Ranking nanobody variants against a GIY-YIG domain-containing protein

The target is a bacterial GIY-YIG domain-containing protein: MFFIYIIFSAKVCRKYIGQTEDLALRLEQHNSNFYKSYTNNKGPWVLIHFECYETRSEALRREKYLKSGAGRDWIKLTYSV

The starting nanobody, numbered sequentially along its chain, is: QVQLQESGGGLVQPGGSLRLSCAASGFDISSDLMLWVRQAPEKGLEWVSTIGYLRGKTYYKDSVKGRFTVSRDNAKNTLYLQMNSLKPEDAAQYYCAKGPYFSLSASGDQDSRGQGTQVTVSS

Backbone model:
Amino acid sequence: MFFIYIIFSAKVCRKYIGQTEDLALRLEQHNSNFYKSYTNNKGPWVLIHFECYETRSEALRREKYLKSGAGRDWIKLTYSV
Amino acid sequence: QVQLQESGGGLVQPGGSLRLSCAASGFDISSDLMLWVRQAPEKGLEWVSTIGYLRGKTYYKDSVKGRFTVSRDNAKNTLYLQMNSLKPEDAAQYYCAKGPYFSLSASGDQDSRGQGTQVTVSS
């Protein structure tokens, strides 16, 4: 199972879009600063959106869309962020 | 119009069992991913289980593996979640959803096309 997710931090007013095969672990890792990444020290991060796909190619296509200009507009309309 | 109605929740003691049902209309559940999602106060939405369209393969959150079983009855267009060995941590409002699923912000007020069904686990 492949997940596309969007997390949001009210502390820094930022969102992050990612892909994972383990949604619960990945959210825990963002909030524990396990990765040296964009999300480090910007928590707490809250899951506001996720999608499930059976294949990697489906998930990659959706991730590319969400990270595009059209995808950003869709997120803003849907979640006001 | 897609509609989903969850039922079968209730109050059980730790270690107890419940079977949730999700009656679907407006689409064929056998041709889509179907999800079980739960929400508890202050935790937001959590993914619980998925049944896929590829031979009906099942997927589970690690903490429910071996305790929960997702299934569907295509003739009744109904999704099921059998929940065994229930723990206090499993108490939540449970929703079914037509995939791909998405959820809203930390407020957790997004309904998944029905009201959900409450599972309460207490001694």

Every structure and binding outcome here comes from computed models of the complex, and none from measurement.

Problem: Binder Tyr53 grazes target Glu54 and Glu58, Tyr59 lies against target Met1 and hydrogen-bonds to Glu54, and Ser103 skims target Tyr79. What do p.Tyr53Arg and p.Tyr59Gln in CDR2 do together with p.Ser103Lys in CDR3?

Solution: Predicted affinity falls, and the start remains the running best. Arg53 forms a salt bridge with target Glu54, Gln59 hydrogen-bonds to the target's Met1 backbone, and Lys103 meets target Thr78 and Tyr79. These additions may not repay the loss of Tyr59's hold on Glu54.

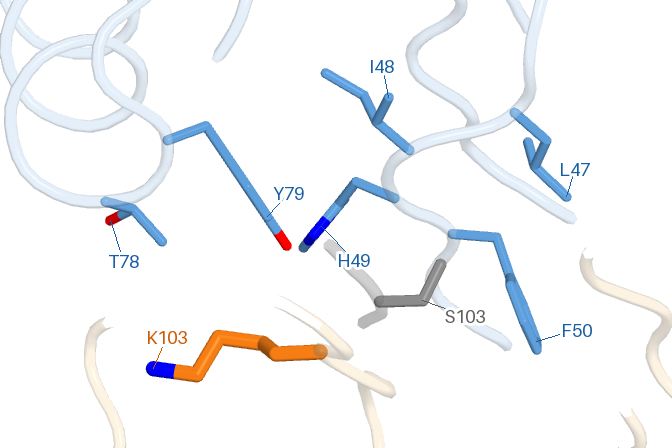
The p.Ser103Lys site, with the old side chain gray, the new one orange, and target residues including Thr78 and Tyr79 blue. The close-ups each come from a single predicted structure, whose polar contacts are dashed; the discussion ignores those that don't recur across predictions.

Problem: In CDR1, Leu33 rests against target Cys52 and Glu54, and Leu35 against target Phe50 and Cys52. How do p.Leu33Phe and p.Leu35Trp fare?

Solution: The variant is a far poorer predicted binder and cannot be placed reliably on the target. The aromatic rings may be too bulky for the space the leucines fill.

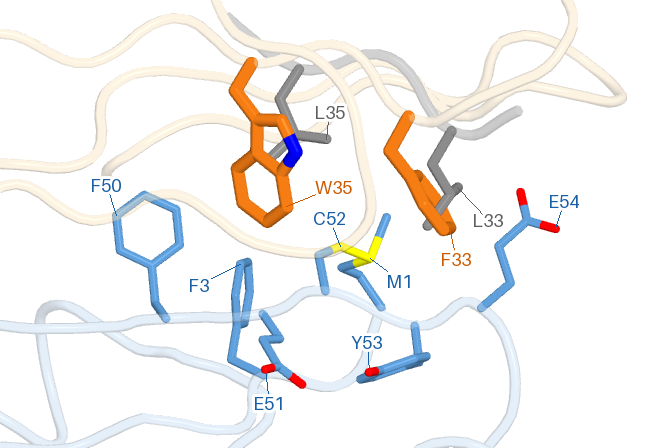
Mutations p.Leu33Phe and p.Leu35Trp beside target Phe50, Cys52 and Glu54.

Problem: Thr50 in CDR2 contacts target Met1, while Ser105 in CDR3 just reaches target Tyr79. What follows from p.Thr50Tyr with p.Ser105Val?

Solution: This round brings a predicted loss, with the binder's position uncertain. Tyrosine might crowd target Met1, but there are no dependable contacts to confirm it.

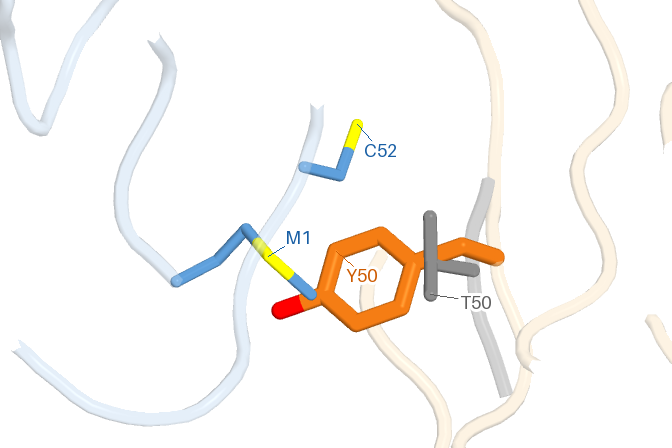
Mutation p.Thr50Tyr with target Met1 and Cys52.

Problem: Gly52 in CDR2 brushes target Glu54, and Ala106 in CDR3 has no consistent partner. What is the effect of p.Gly52Asp and p.Ala106Pro?

Solution: Predicted affinity falls sharply, and no trustworthy complex emerges. Aspartate could repel target Glu54, and proline could distort CDR3.

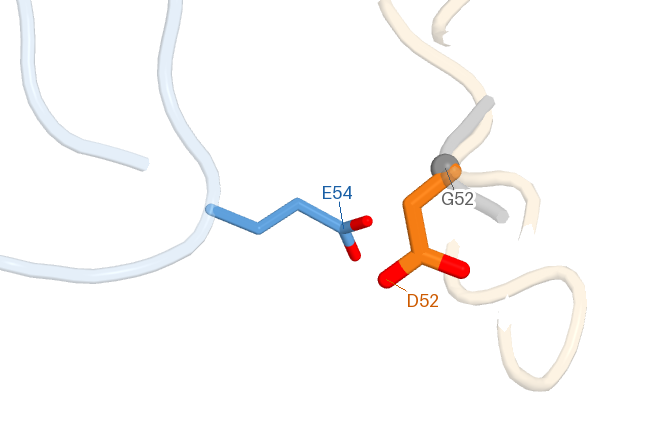
Mutation p.Gly52Asp near target Glu54, overlaid on the earlier design's pose.

Problem: Binder Leu54 touches target Glu54 and hydrogen-bonds to it through the backbone, while binder Phe102 lightly meets target His49, Phe50 and Tyr79. Where do p.Leu54Thr and p.Phe102Leu rank?

Solution: Predicted binding is about unchanged, and neither mutation is kept. Thr54 lets go of the target, while Leu102 lies against target Phe50 and pairs with its backbone. Binder Ser103 gains contact with target Tyr79, and binder Leu104 with target Leu47 and Ile48. Gains in CDR3 may offset the loss in CDR2.

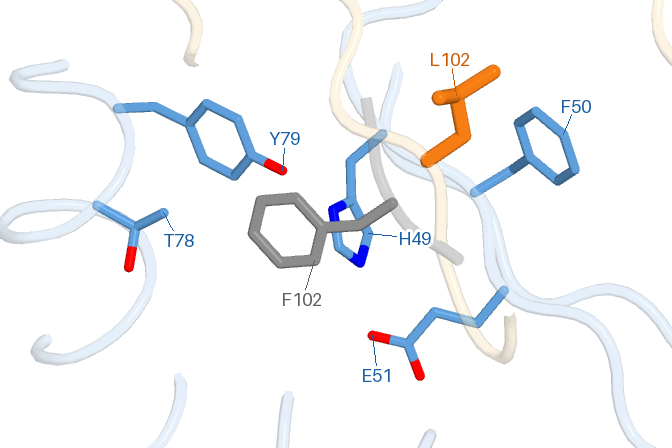
Mutation p.Phe102Leu among target His49, Phe50 and Tyr79.

Problem: In CDR3, Tyr101 has only glancing contact with target Phe50 and Glu51, as does Ser105 with target Tyr79. What comes of p.Tyr101Thr and p.Ser105Gln?

Solution: This is a better predicted binder, and it becomes the running best. Thr101 settles against target Glu51 and binder Ser103 against target Tyr79, while Gln105 finds no lasting partner. The loop may sit better as a whole, though neither mutation can be credited alone.

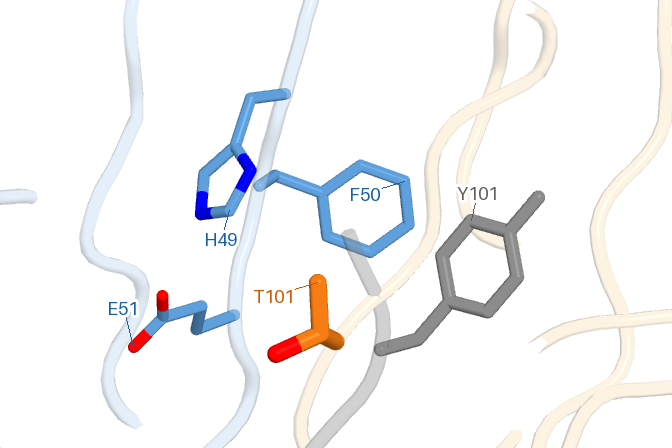
Mutation p.Tyr101Thr beside target His49, Phe50 and Glu51.

Problem: Binder Pro100 now shares a backbone hydrogen bond with target Cys52 and leans on target Tyr53. Binder Phe102 pairs with the backbone of target Phe50, and Leu35 touches target Phe50 and Cys52. How do p.Leu35Trp, p.Pro100Thr and p.Phe102Tyr compare?

Solution: They bring a large predicted loss, with no reliable placement. Tryptophan at binder position 35 again accompanies a steep drop, suggesting crowding, although the other mutations may contribute.

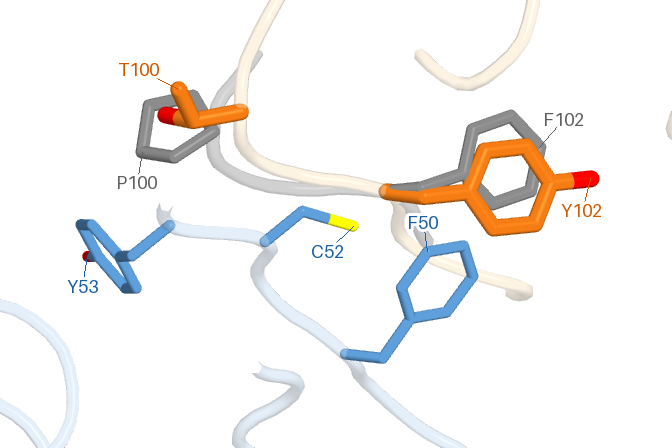
Mutations p.Pro100Thr and p.Phe102Tyr with target Phe50, Cys52 and Tyr53.

Problem: Binder Gly52 grazes target Glu54, Thr101 contacts target Glu51, and Ser107 has no regular partner. What happens with p.Gly52Lys, p.Thr101Ile and p.Ser107Tyr?

Solution: The set is predicted to weaken binding. Lys52 makes a salt bridge to target Glu54, Ile101 stays on target Glu51, and Tyr107 pairs with the backbone of target Thr78. However, binder Leu33 and Tyr59 lose their packing against Glu54, and binder Thr50 leaves target Met1. The lysine may gain its partner at its neighbours' expense.

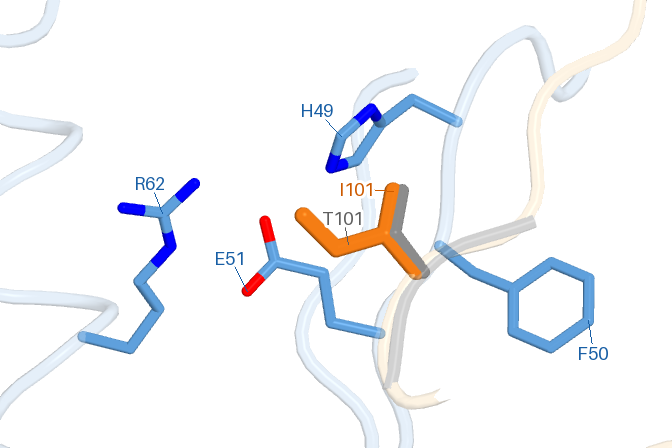
Mutation p.Thr101Ile near target His49, Glu51 and Arg62.

Problem: Binder Leu35 sits against target Phe50 and Cys52, and Lys57 in CDR2 scarcely reaches target Glu54. What do p.Leu35Trp and p.Lys57Tyr do?

Solution: Predicted affinity drops steeply, and the binding arrangement is unresolved. Trp35 has now fared badly with three different sets of companions, making its bulk the likeliest cause.

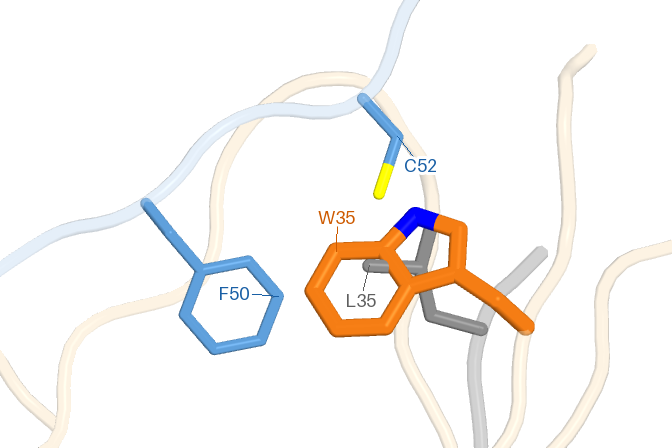
Mutation p.Leu35Trp beside target Phe50 and Cys52.

Problem: Binder Ser103 hydrogen-bonds to the backbone of target Ile48 and touches target Tyr79, while binder Gly52 skims target Glu54. How does p.Gly52Asp fare with p.Ser103Gly?

Solution: The result is a much poorer predicted binder, without a dependable position on the target. Asp52 is shared with an earlier large loss, which points toward repulsion from target Glu54 without isolating it.

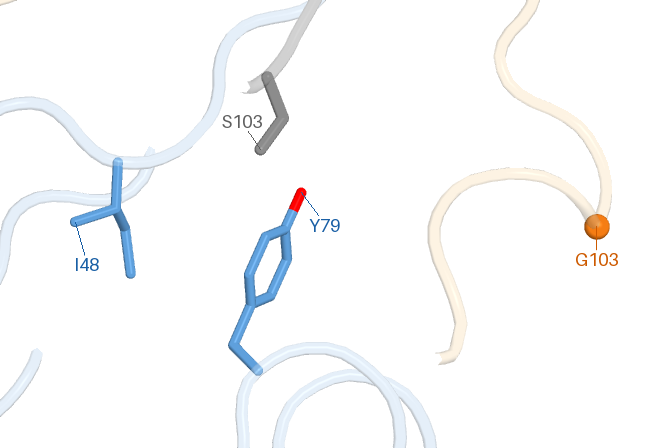
Mutation p.Ser103Gly near target Ile48 and Tyr79, overlaid on the earlier design's pose.

Problem: Binder Thr101 meets target Glu51, Phe102 pairs with target Phe50, and Ser103 contacts target Ile48 and Tyr79. What results from p.Thr101Tyr, p.Phe102Tyr and p.Ser103Gly?

Solution: Predicted affinity rises, and all three mutations enter the running best, alongside Gln105. The restored Tyr101 now lies against target His49, Glu51 and Trp74, and Tyr102 keeps the hold on target Phe50. Gly103 makes little contact, but binder Leu104 gains packing and a backbone hydrogen bond with target Ile48. Glycine's flexibility may let the loop follow the target strand more closely.

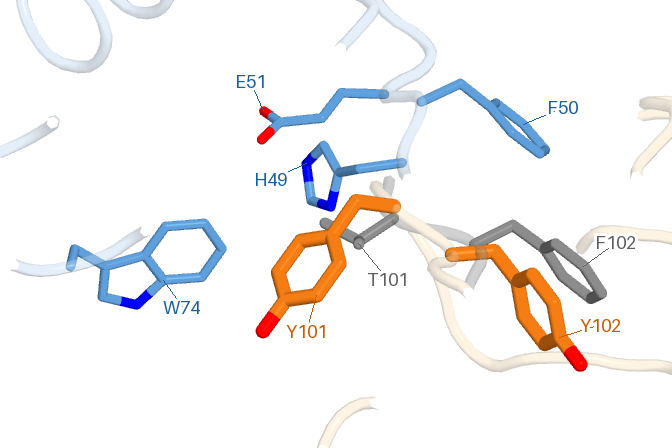
Mutations p.Thr101Tyr and p.Phe102Tyr with target His49, Phe50, Glu51 and Trp74.

Problem: Binder Pro100 pairs with target Cys52 and rests on target Tyr53, while binder Tyr102 engages target Phe50. What is the effect of p.Pro100Arg and p.Tyr102Phe?

Solution: The round gives a predicted loss. Both positions keep their contacts, and Arg100 adds a hydrogen bond to the target's Cys52 backbone, but binder Tyr101 loses target Trp74. Without proline's rigidity or the tyrosine hydroxyl, the loop may shift.

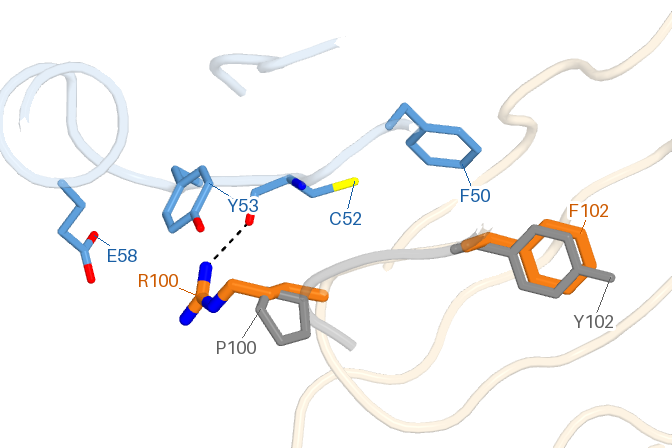
Mutations p.Pro100Arg and p.Tyr102Phe beside target Phe50, Cys52 and Tyr53.

Problem: Binder Pro100 contacts target Cys52 and Tyr53, and Gly103 brushes target Ile48, His49 and Tyr79. Where do p.Pro100Gly and p.Gly103Leu rank?

Solution: They make a poorer predicted binder. Gly100 keeps the backbone bond but leaves target Tyr53, and Leu103 reaches target Trp74 as binder Tyr101 loses it. Binder Tyr102 loses its backbone bond to target Phe50, and binder Leu35 its contact with target Cys52. Loosening one position while enlarging the other probably disturbs the strand pairing.

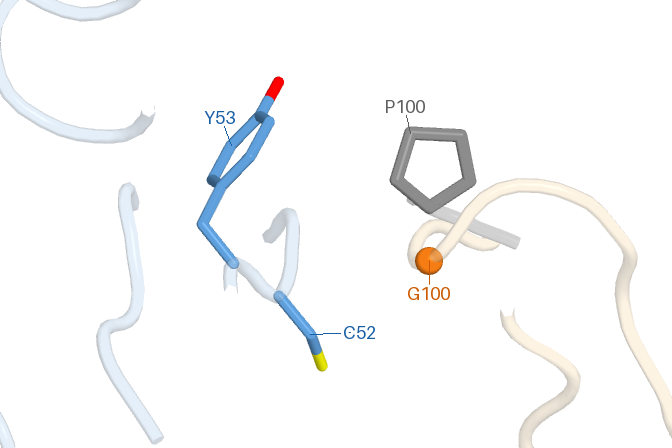
Mutation p.Pro100Gly with target Cys52 and Tyr53.

Problem: Binder Leu35 covers target Phe50 and Cys52, Pro100 meets target Cys52 and Tyr53, and Leu104 lies along target Ile48. What comes of p.Leu35Gly, p.Pro100Met and p.Leu104Met?

Solution: They are predicted to weaken binding greatly. Both methionines keep their backbone bonds, but Met100 leans on target Cys52 instead of Tyr53, and Met104 no longer nestles against target Ile48. Gly35 has no stable contact and probably leaves a hollow. Backbone pairing seems insufficient without well-fitted side chains.

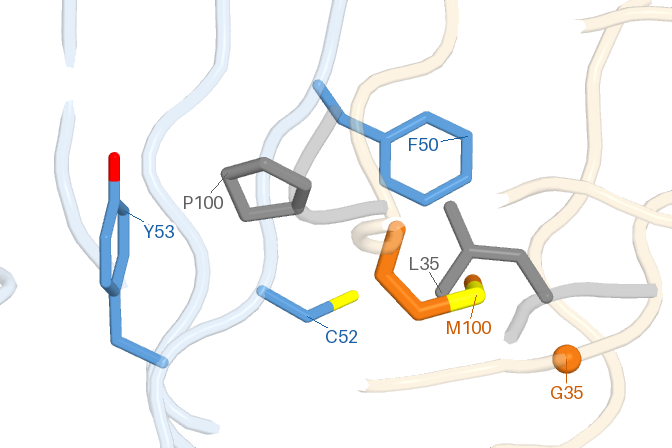
Mutations p.Pro100Met and p.Leu35Gly near target Phe50, Cys52 and Tyr53.

Problem: Binder Tyr102 touches target Phe50 and pairs with its backbone, and binder Ala106 now rests on target Tyr79. How do p.Tyr102Ile and p.Ala106Met fare?

Solution: Predicted affinity falls. Both new residues retain those contacts, while the binder's framework Leu45 loses target Leu47. The local contacts do not clearly explain the result.

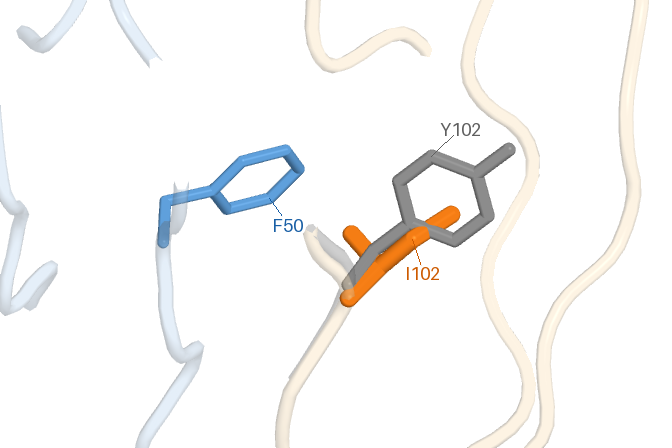
Mutation p.Tyr102Ile beside target Phe50.

Problem: In the binder's CDR2, Tyr53 and Lys57 each only graze target Glu54. What follows from p.Tyr53Pro and p.Lys57Asn?

Solution: The pair gives a predicted gain and joins the running best. Pro53 and Asn57 touch target Glu54 just as faintly, so contacts do not account for it. Both residues are common in turns and might favor a suitable loop shape.

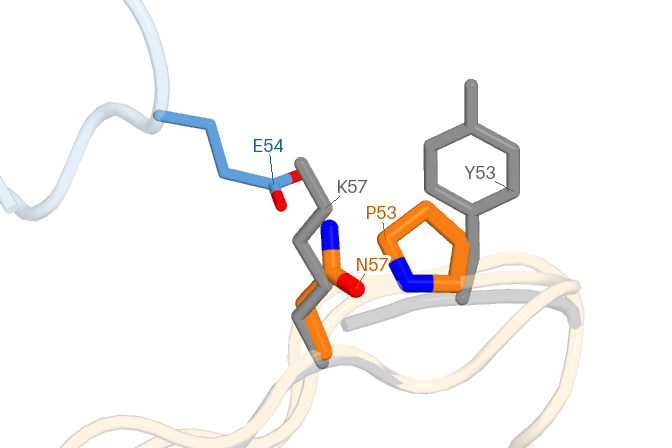
Mutations p.Tyr53Pro and p.Lys57Asn with target Glu54.

Problem: Binder Leu33 lies against target Glu54, and Gly103 skims target Ile48, His49 and Tyr79. What do p.Leu33Lys and p.Gly103Trp do?

Solution: A large predicted loss follows. Lys33 trades target Glu54 for a hydrogen bond to the Cys52 backbone, and Trp103 rests on target Tyr79. Binder Trp47 and Thr50 gain contact with target Met1 and Cys52, respectively. Losing leucine's fit or glycine's flexibility may outweigh these additions.

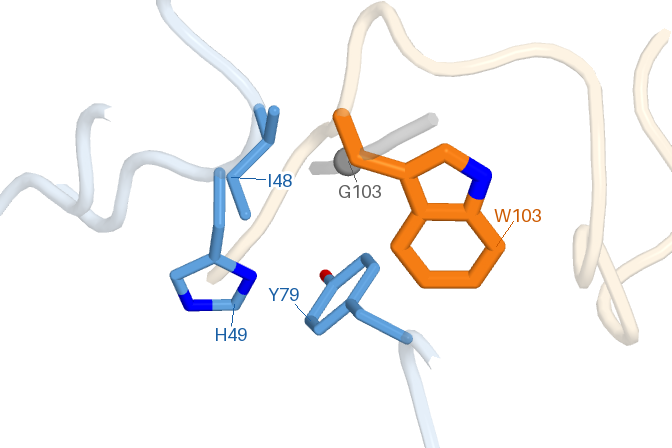
Mutation p.Gly103Trp among target Ile48, His49 and Tyr79.

Problem: Binder Tyr101 spans target His49, Glu51 and Trp74, while Leu104 touches and pairs with target Ile48. What happens with p.Tyr101Ile and p.Leu104Asp?

Solution: This is a far poorer predicted binder, and its placement is uncertain. Isoleucine probably cannot match the ring's reach, and aspartate would put a charge beside a hydrophobic target side chain.

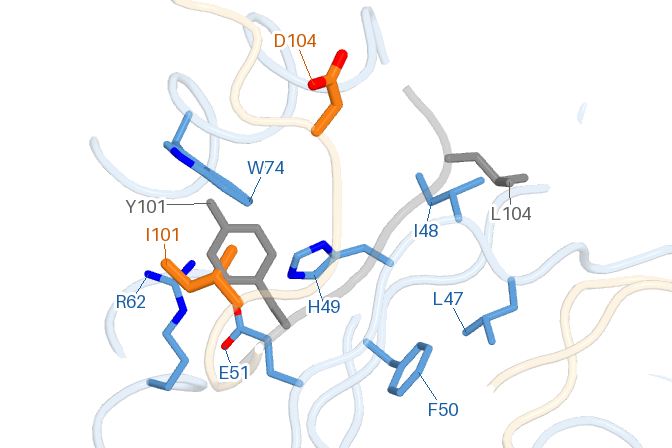
Mutations p.Tyr101Ile and p.Leu104Asp with target Ile48, His49, Glu51 and Trp74.

Problem: Binder Gly52 lightly meets target Glu54, and Pro100 engages target Cys52 and Tyr53. How do p.Gly52His and p.Pro100Arg compare?

Solution: They are predicted to weaken binding. His52 touches and hydrogen-bonds to target Glu54, Arg100 adds a bond to the target's Cys52 backbone, and binder Ser107 bonds to the backbone of target Thr78. Yet binder Leu33 loses target Glu54, and binder Leu35 loses target Cys52. New polar contacts again seem to cost existing packing.

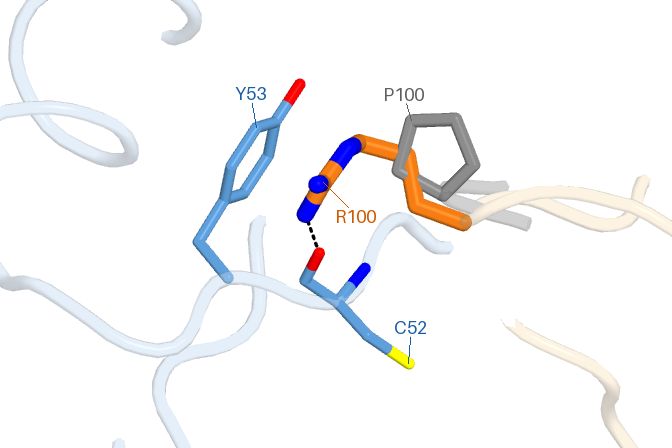
Mutation p.Pro100Arg beside target Cys52 and Tyr53.

The overall best, a far better predicted binder than the start, carries p.Tyr53Pro, p.Lys57Asn, p.Phe102Tyr, p.Ser103Gly and p.Ser105Gln, and its interface is modelled with confidence: QVQLQESGGGLVQPGGSLRLSCAASGFDISSDLMLWVRQAPEKGLEWVSTIGPLRGNTYYKDSVKGRFTVSRDNAKNTLYLQMNSLKPEDAAQYYCAKGPYYGLQASGDQDSRGQGTQVTVSS

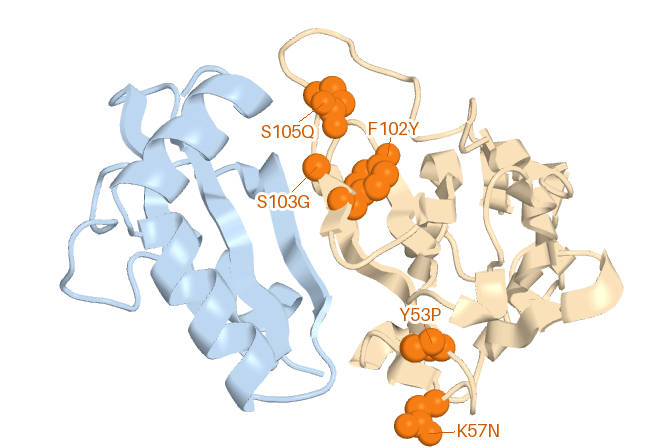
The whole final complex, with the target pale blue, the binder pale orange, and side chains that differ from the start as orange spheres.

The predictions favor a CDR3 that runs along the target's strand, with binder Pro100, Tyr102 and Leu104 making backbone hydrogen bonds to target Cys52, Phe50 and Ile48. The preferred loop combines rigid proline at 100, tyrosines at 101 and 102, glycine at 103 and hydrophobic leucine at 104. Tyr101's reach to target His49 and Trp74 appears to depend on its neighbours.

Beside this loop, the models favor hydrophobic binder residues around target Phe50, namely Leu35, Val37, Leu45 and Trp47. Binder Leu33, Thr50 and Tyr59 cover target Met1 and Glu54 between them, and CDR2 does best with a small Gly52 alongside Pro53 and Asn57.

Although the mutations come in groups, the predictions argue against a very large or absent side chain at binder position 35, acidic residues at 52 or 104, bulk at 103, and replacing Pro100. They favor preserving close packing and backbone pairing over trading them for an extra salt bridge or hydrogen bond.